# Fitting a helical minibinder to holo-[acyl-carrier-protein] synthase

The starting design is a 66-residue minibinder that lays two helices across the strands of its target, holo-[acyl-carrier-protein] synthase from an unclassified Oleiphilus. Every structure and binding outcome here is a computational prediction, not a measurement.

Target: MIGVGVDLLKIERIEKAMSNNPERFPEKVLSDAELTEFVRLDRGQENFVAKRFAVKEAVAKALGTGFSSGVSWRDISLQHDSNGKPVVTLTDGAQSRFEELNASSLEISLSDDAGFVIAYANLS

Starting design: QKLSPAAQKRIREIGEQFLALVFEMMEEFGLDEEERKEVMKTAMRVLKEYLERLIEEDLRRQAAAQ

Predicted complex (target, then binder):
Amino acid sequence: MIGVGVDLLKIERIEKAMSNNPERFPEKVLSDAELTEFVRLDRGQENFVAKRFAVKEAVAKALGTGFSSGVSWRDISLQHDSNGKPVVTLTDGAQSRFEELNASSLEISLSDDAGFVIAYANLS
Amino acid sequence: QKLSPAAQKRIREIGEQFLALVFEMMEEFGLDEEERKEVMKTAMRVLKEYLERLIEEDLRRQAAAQ
Repeated sequence: MIGVGVDLLKIERIEKAMSNNPERFPEKVLSDAELTEFVRLDRGQENFVAKRFAVKEAVAKALGTGFSSGVSWRDISLQHDSNGKPVVTLTDGAQSRFEELNASSLEISLSDDAGFVIAYANLS
Repeated sequence: QKLSPAAQKRIREIGEQFLALVFEMMEEFGLDEEERKEVMKTAMRVLKEYLERLIEEDLRRQAAAQ
């Protein structure tokens, strides 16, 4: 185990941020691939952003950098495989940090309930 | 089929580490008792789902070694 990260997020924080900046806030947090998916949503925009926000915070903690040292929000994408399992893809600064640490896998788990999201990232 | 000793150690370490971090976050948020209960239920779901994947991986790895 090289690194771990946990993030606890009140979804209300995301709701407030999006209410104030409905276009700019998602553009800051989401990768290009995630933005493409986001703009197609009929509903659940706040939940979509909140889950990705929490996952990216957990991943940045597991990398040991937070969003510094060239690791950016857009370097981390949350996707799902054909079974619905959450999968994270790293690019650019986040991928470089992953390689610098000689990591071989990054696994995530997340759940939301009662207005909170909890995200866990395990770097091995 | 039993979990390997390595998997048992890894599961224990992950559980301890995860819960310590969740407690730290809950203290930072200043959650009331109702919020703490809901966060803990959610946290246990996150941990359970991850540990189940680790268990499946260990069993698959053992089977492949046969």

On the binder's first helix, F18, L21, M25 and F29 cover a hydrophobic strip made of target V6, L8, I118 and Y120. On the second, V39, T42, V46 and Y50 follow the strands from target F116 past S111 to E107. Binder E35 and R45 add salt bridges to target K10 and D113. Each mutant is built on the baseline, the best design so far, and compared with it. Swaps always refer to the binder.

## The middle of the strand surface

Problem: Would the M25L, T42R mutant be a stronger or a weaker candidate for binding?

Solution: Much weaker, the prediction says. In the baseline, M25 lies against target D7 and L8, and T42 against target S111, D112 and I118. The mutant has no reliable placement. Arginine may be too long for threonine's space, but the two swaps cannot be separated.

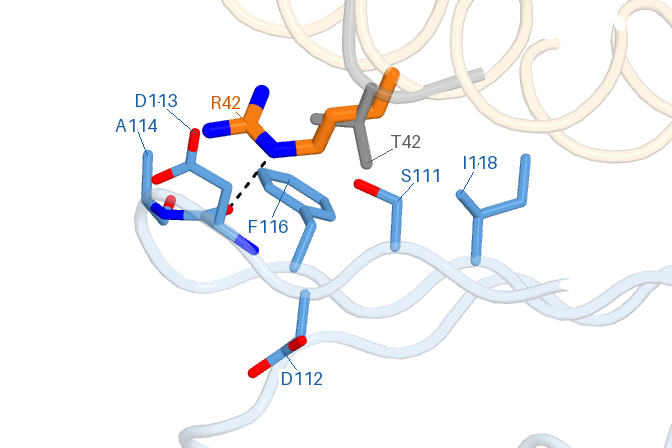
T42R near target S111, D112 and I118, with the old side chain gray, the new one orange and target residues blue. Throughout, dashed lines are the polar contacts of just the one model drawn; the text goes by what most predictions agree on, which may be fewer bonds.

Problem: Compared with the baseline, do L21R and F29A improve binding?

Solution: No, predicted binding is on a par. R21 keeps leucine's contact with target V6 and adds V4, which binder Q17 lets go. A29 loses phenylalanine's hold on target L8. Arginine's long carbon stem can plausibly stand in for leucine. Neither swap is carried forward.

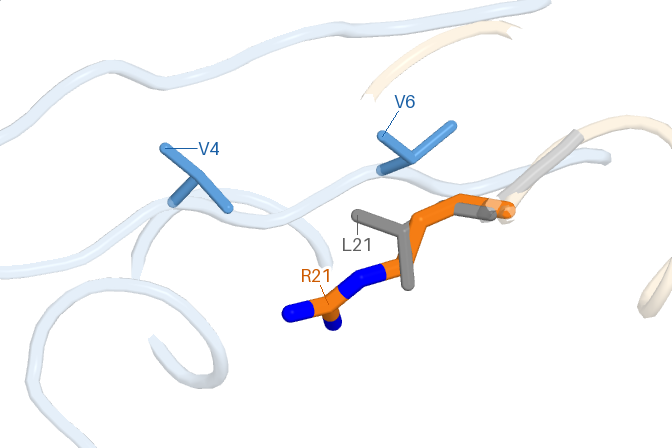
L21R beside target V4 and V6.

Problem: Does pairing L21V with T42R strengthen or weaken the complex?

Solution: It greatly weakens the modelled complex. L21 normally covers target V6, and T42 sits by target S111, but their replacements cannot be placed with confidence. T42R has now fared badly with different partners, which makes it the likelier culprit.

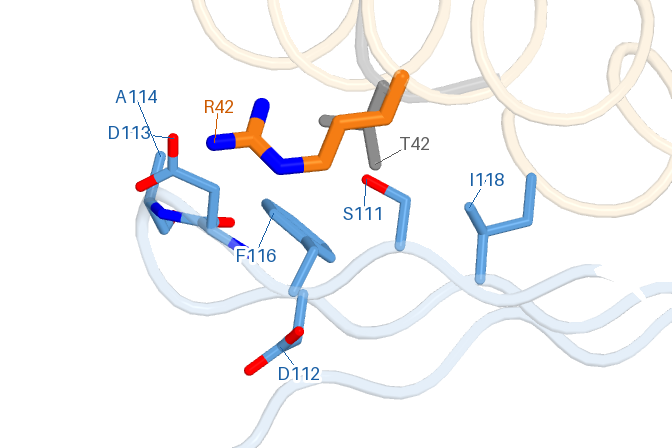
T42R among target S111, D113, F116 and I118.

Problem: Does the E38K, V46L, Y50F mutant show enhanced affinity?

Solution: No, predicted affinity is sharply diminished. K38 removes a like-charge pairing with target D113. However, L46 loses valine's backbone hydrogen bond to target S109 while spreading to A119 and Y120, and F50 lacks the hydroxyl that bonds to target E107. The larger leucine may disturb how the helix sits, though no swap is tested alone.

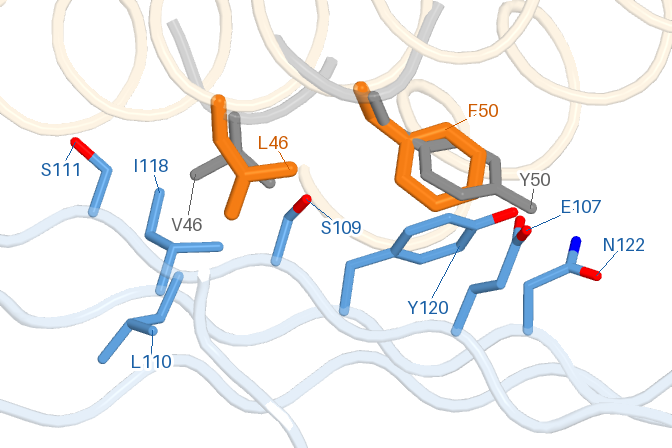
V46L and Y50F over target E107, S109, I118 and Y120.

## The first helix and the loop

Problem: Would you keep the R10P, L31M mutant or drop it?

Solution: Drop it; computed binding suffers badly. R10 only grazes target E107, N122 and S124, and P10 makes no lasting contact. In the loop, M31 keeps target F116 and adds L8, while elsewhere binder Y50 loses its hydrogen bond to target E107. Proline cannot donate a backbone hydrogen bond, so it may distort the first helix.

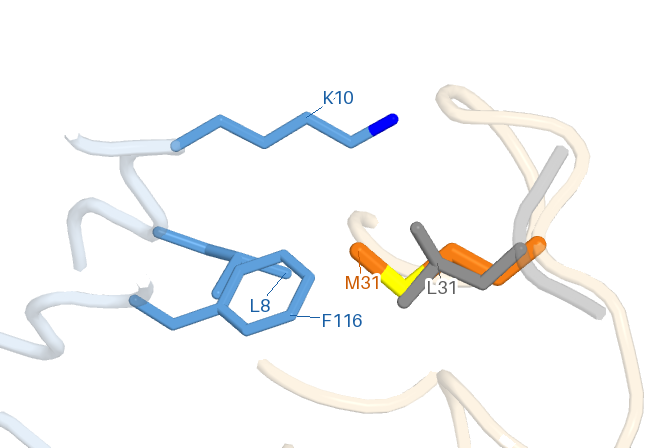
L31M near target L8, K10 and F116.

Problem: Would R10A, L21F and M25I make a stronger or a weaker candidate?

Solution: A far weaker one, by prediction, with no dependable bound arrangement. R10 is peripheral, whereas L21 and M25 rest on the target strand from V6 to L8. A rigid ring and a branched isoleucine might fit that strand poorly, but there are no new contacts to confirm it.

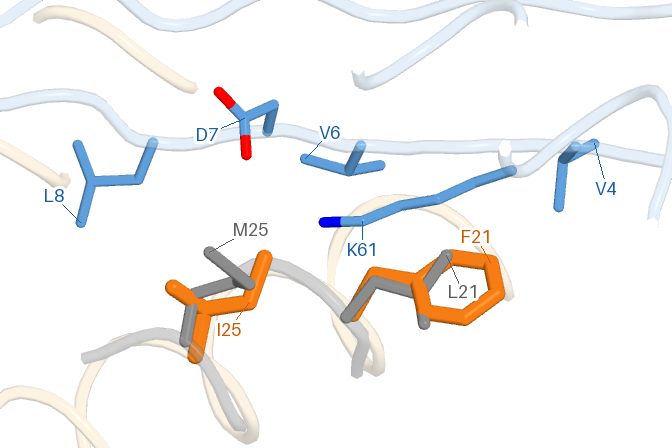
M25I and L21F along target V6, D7 and L8.

## Along the second helix

Problem: Set against the baseline, does the A43V, R53Q mutant bind better?

Solution: No, predicted binding declines steeply, and the binder's position becomes uncertain. In the baseline, A43 just brushes target I118, while R53 lies against target K85 and hydrogen bonds to the backbone of I108. Glutamine may fall short of that backbone, or valine may crowd a space suited to alanine.

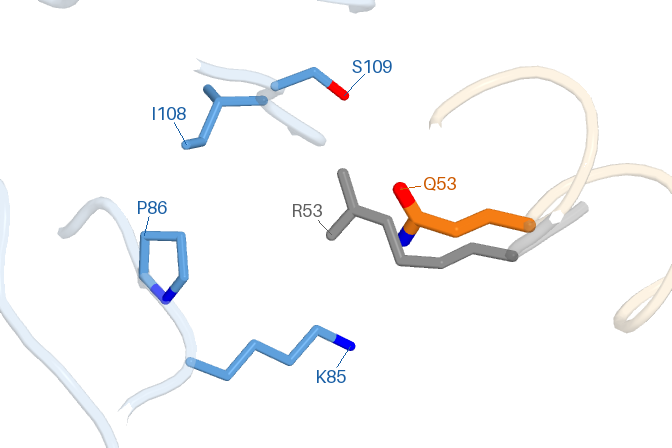
R53Q beside target K85, P86 and I108.

Problem: Do V39Q, R53Q and L54F strengthen or weaken the complex?

Solution: They weaken it severely in the prediction, leaving no trustworthy pose. V39 ordinarily nestles against target L8 and F116, where a polar amide would be expected to sit uneasily. R53Q again puts the bond to target I108 at risk, and L54 hardly reaches target E107 to begin with. The blame cannot be divided.

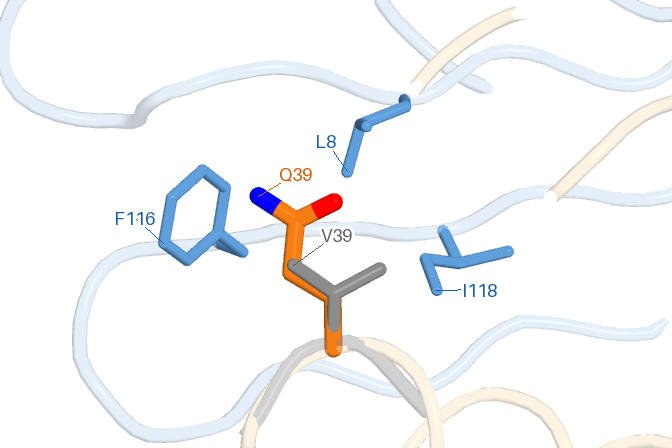
V39Q near target L8, F116 and I118, with the mutant laid onto the earlier design's pose.

Problem: Is affinity enhanced in the L21H, E35Q, Y50W mutant?

Solution: No, it is expected to be greatly diminished, and no clear binding mode emerges. Histidine brings polarity to leucine's place on target V6. Glutamine lacks the charge for E35's salt bridge to target K10. Tryptophan needs more room than Y50 takes among target E107, Y120 and N122. Any of these could contribute.

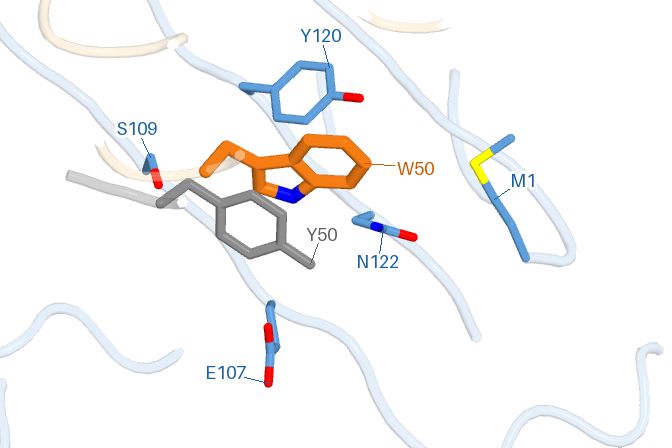
Y50W among target E107, Y120 and N122.

Problem: Would you keep or drop the mutant carrying T42S, R45M and Y50M?

Solution: Drop it; modelled binding suffers heavily. S42 only skims target S111 and I118, which threonine packs against. M45 gives up arginine's hydrogen bond to target S111 and salt bridge to D113. M50 stays against target Y120 and N122 but loses the hydrogen bond to E107. The helix appears to loosen its grip in several places at once.

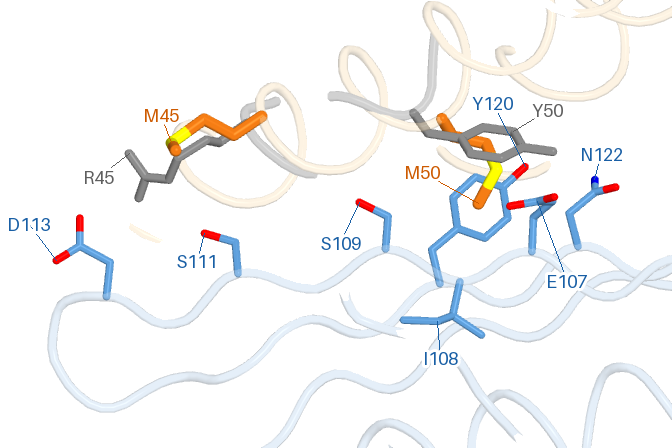
Y50M and R45M facing target E107, S111, D113 and Y120.

Problem: Is the V39M, Y50H mutant a stronger or a weaker candidate?

Solution: Far weaker, as computed, and its placement is unresolved. Methionine is longer than the valine that meets target L8 and F116, and histidine is smaller and more polar than the tyrosine against target Y120. Crowding at one site or poorer packing at the other could be responsible.

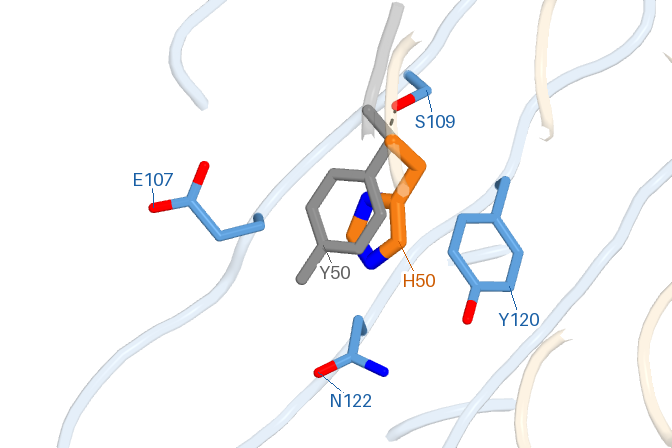
Y50H near target E107, S109, Y120 and N122.

Problem: Do E35T and T42R together improve on the baseline?

Solution: No, predicted binding falls a long way, again without a convincing pose. T35 cannot form glutamate's salt bridge to target K10. More telling is that every mutant with T42R fares this way. Although acidic target D112 and D113 are nearby, the site probably lacks room for arginine.

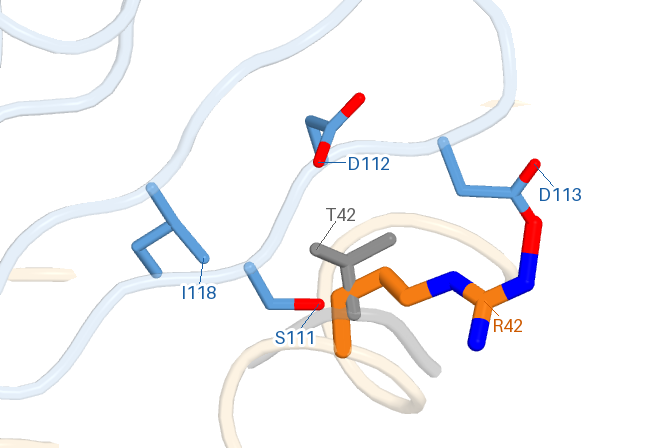
T42R against target S111, D112, D113 and I118.

## Around target V6 and Y120

Problem: Do F18L, V46M and E57Q strengthen or weaken the complex?

Solution: They weaken the predicted complex considerably. L18 keeps target Y120 but loses phenylalanine's reach to V6 and I118. M46, like leucine before it, spreads to target A119 and Y120 and loses the backbone hydrogen bond to S109. Q57 removes a like charge near target E107, and binder R10 gains a salt bridge there, but better charge matching apparently cannot offset the altered packing.

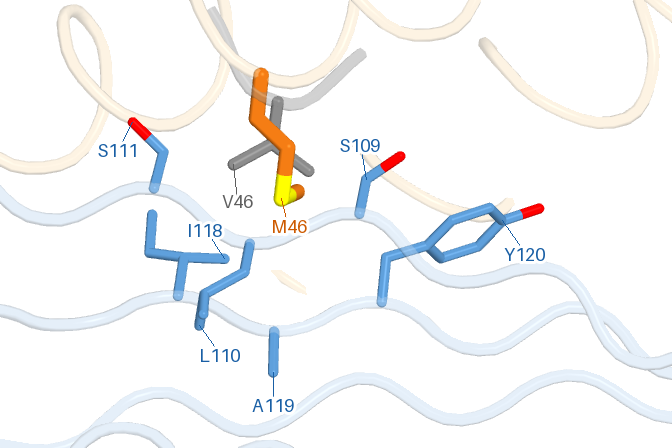
V46M over target S109, I118, A119 and Y120.

Problem: Does the M25E, Y50F mutant show enhanced affinity over the baseline?

Solution: Yes, predicted affinity is enhanced. Where methionine simply rests on target D7 and L8, E25 hydrogen bonds to the backbone of L8 and forms a salt bridge with target K61. These bonds plausibly outweigh the like charge of D7. F50 loses the hydrogen bond to target E107 but keeps tyrosine's packing and adds S109. Elsewhere, binder I14 gains target Y120 while binder F18 loses target I118.

Neither swap can claim the gain alone, but the tyrosine hydroxyl is evidently dispensable here, which shifts suspicion in the earlier Y50F mutant toward its partners. M25E and Y50F both enter the baseline.

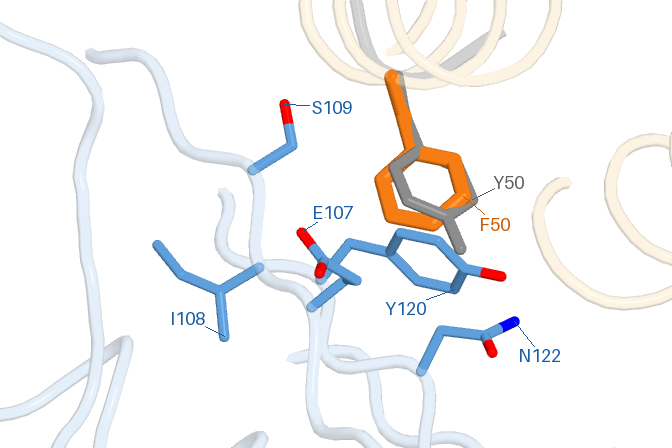
Y50F among target E107, S109, Y120 and N122.

Problem: Would you keep a mutant that adds E13F, F18V and A43M?

Solution: Drop it; binding is predicted to suffer greatly, and the binder finds no secure seat. E13 and A43 only brush target M1 and I118, respectively, but F18 spans target V6 and Y120. Valine probably cannot cover that distance, in line with the F18L mutant, although added bulk at position 43 is also a repeat suspect.

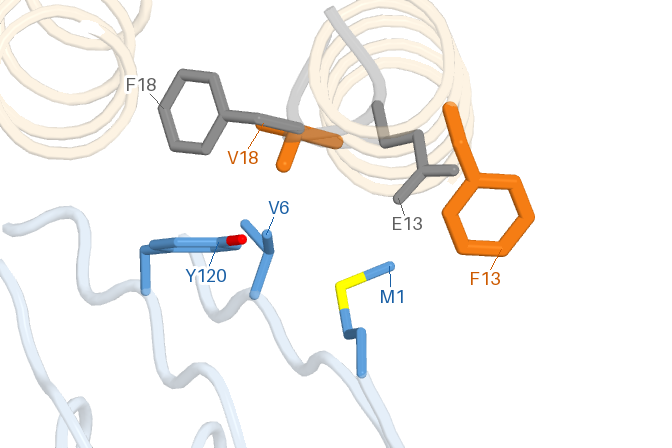
F18V and E13F near target M1, V6 and Y120.

Problem: Would I14W with F50S be a stronger or a weaker candidate?

Solution: Much weaker, the prediction suggests, with no pose firm enough to read. Both I14 and F50 lean on target Y120, and F50 also covers target E107, S109 and N122. Serine would leave much of that surface bare, while tryptophan may crowd its edge.

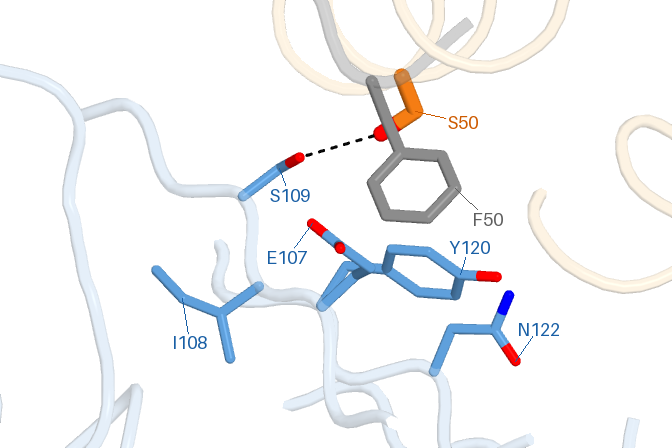
F50S facing target E107, S109, Y120 and N122.

## Around target L8 and S111

Problem: Compared with the baseline, do F29W, T42V and E49K improve binding?

Solution: Yes, computed binding improves. F29 touches target L8 and F116, whereas W29 lies across target L8, L9, K10 and R13 and hydrogen bonds to the L8 backbone, something tryptophan's ring NH makes possible. V42, about the size of threonine, keeps target S111 and I118 and trades D112 for D113. K49 bonds to the backbone of target L110, which glutamate scarcely reaches. Binder F18 also regains target I118. The credit belongs to the set, and all three swaps join the baseline.

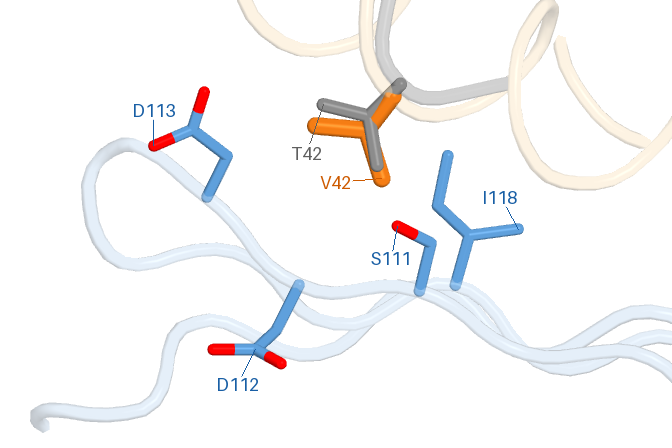
T42V against target S111, D112, D113 and I118.

Problem: Do V39A and R61E strengthen or weaken the complex?

Solution: Neither, as modelled. A39 keeps target F116 but loses L8, which binder L31 picks up, perhaps in compensation. Binder position 61 stays clear of the target with either side chain. Binder I14 and F18 lose target M1 and I118, respectively, at no evident cost. The baseline stands.

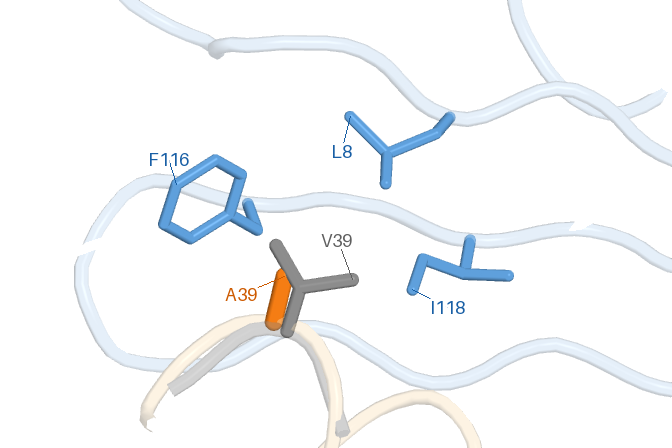
V39A beside target L8, F116 and I118.

Problem: Does the V39A, R45Q mutant show enhanced affinity?

Solution: No, predicted affinity is comparable. Binder L31 again takes over target L8 from position 39. Q45 loses the salt bridge to target D113 and the hydrogen bond to S111, but binder K49 now bonds to S111. That substitution may explain why arginine can be spared here. Neither swap is carried forward.

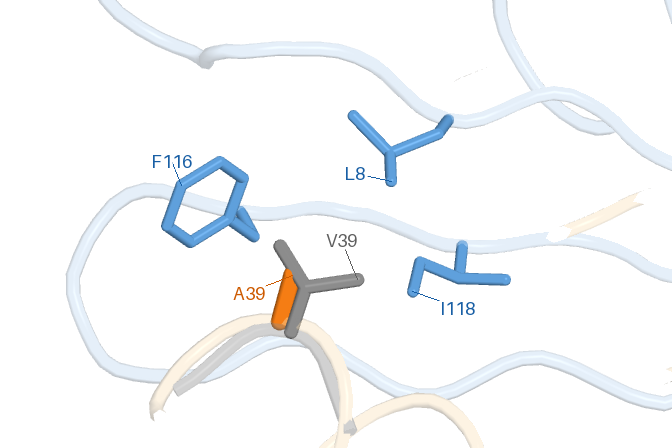
V39A with target L8, F116 and I118.

## What this target wants

The best design overall carries M25E, F29W, T42V, E49K and Y50F. It is predicted to bind better than the start, with a confidently modelled interface.

Final design: QKLSPAAQKRIREIGEQFLALVFEEMEEWGLDEEERKEVMKVAMRVLKKFLERLIEEDLRRQAAAQ

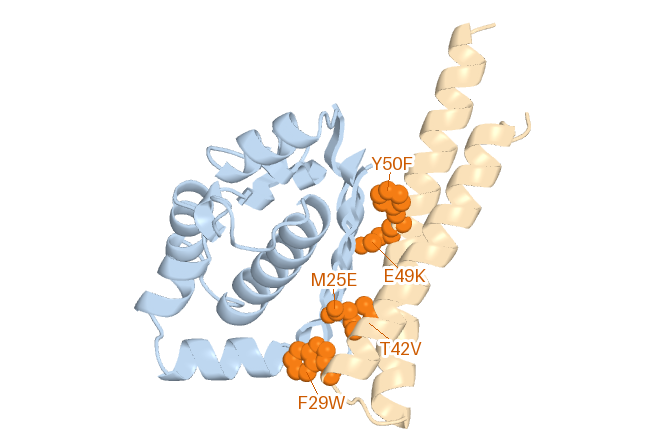
The whole final complex, with the target pale blue, the binder pale orange and side chains that differ from the start as orange spheres.

The predictions favor compact side chains where the second helix crosses target S109, S111 and I118: valine or threonine at binder position 42, and valine at 46. Around target Y120 they favor aromatic cover, with phenylalanine at binder positions 18 and 50. They also favor side chains that bond to the target's backbone, namely E25 and W29 at target L8, K49 at target L110 and R53 at target I108. Binder E25 and E35 supply negative charges for target K61 and K10.

There is some latitude, since mutants with R21, A39 or Q45 can match their baselines. The predictions argue most consistently against arginine at 42, longer side chains at 46, smaller ones at 18, added bulk at 43, and anything tried at 50 other than phenylalanine or tyrosine. Proline within the first helix also looks risky. Because every mutant combines swaps, each of these preferences remains an inference about its position.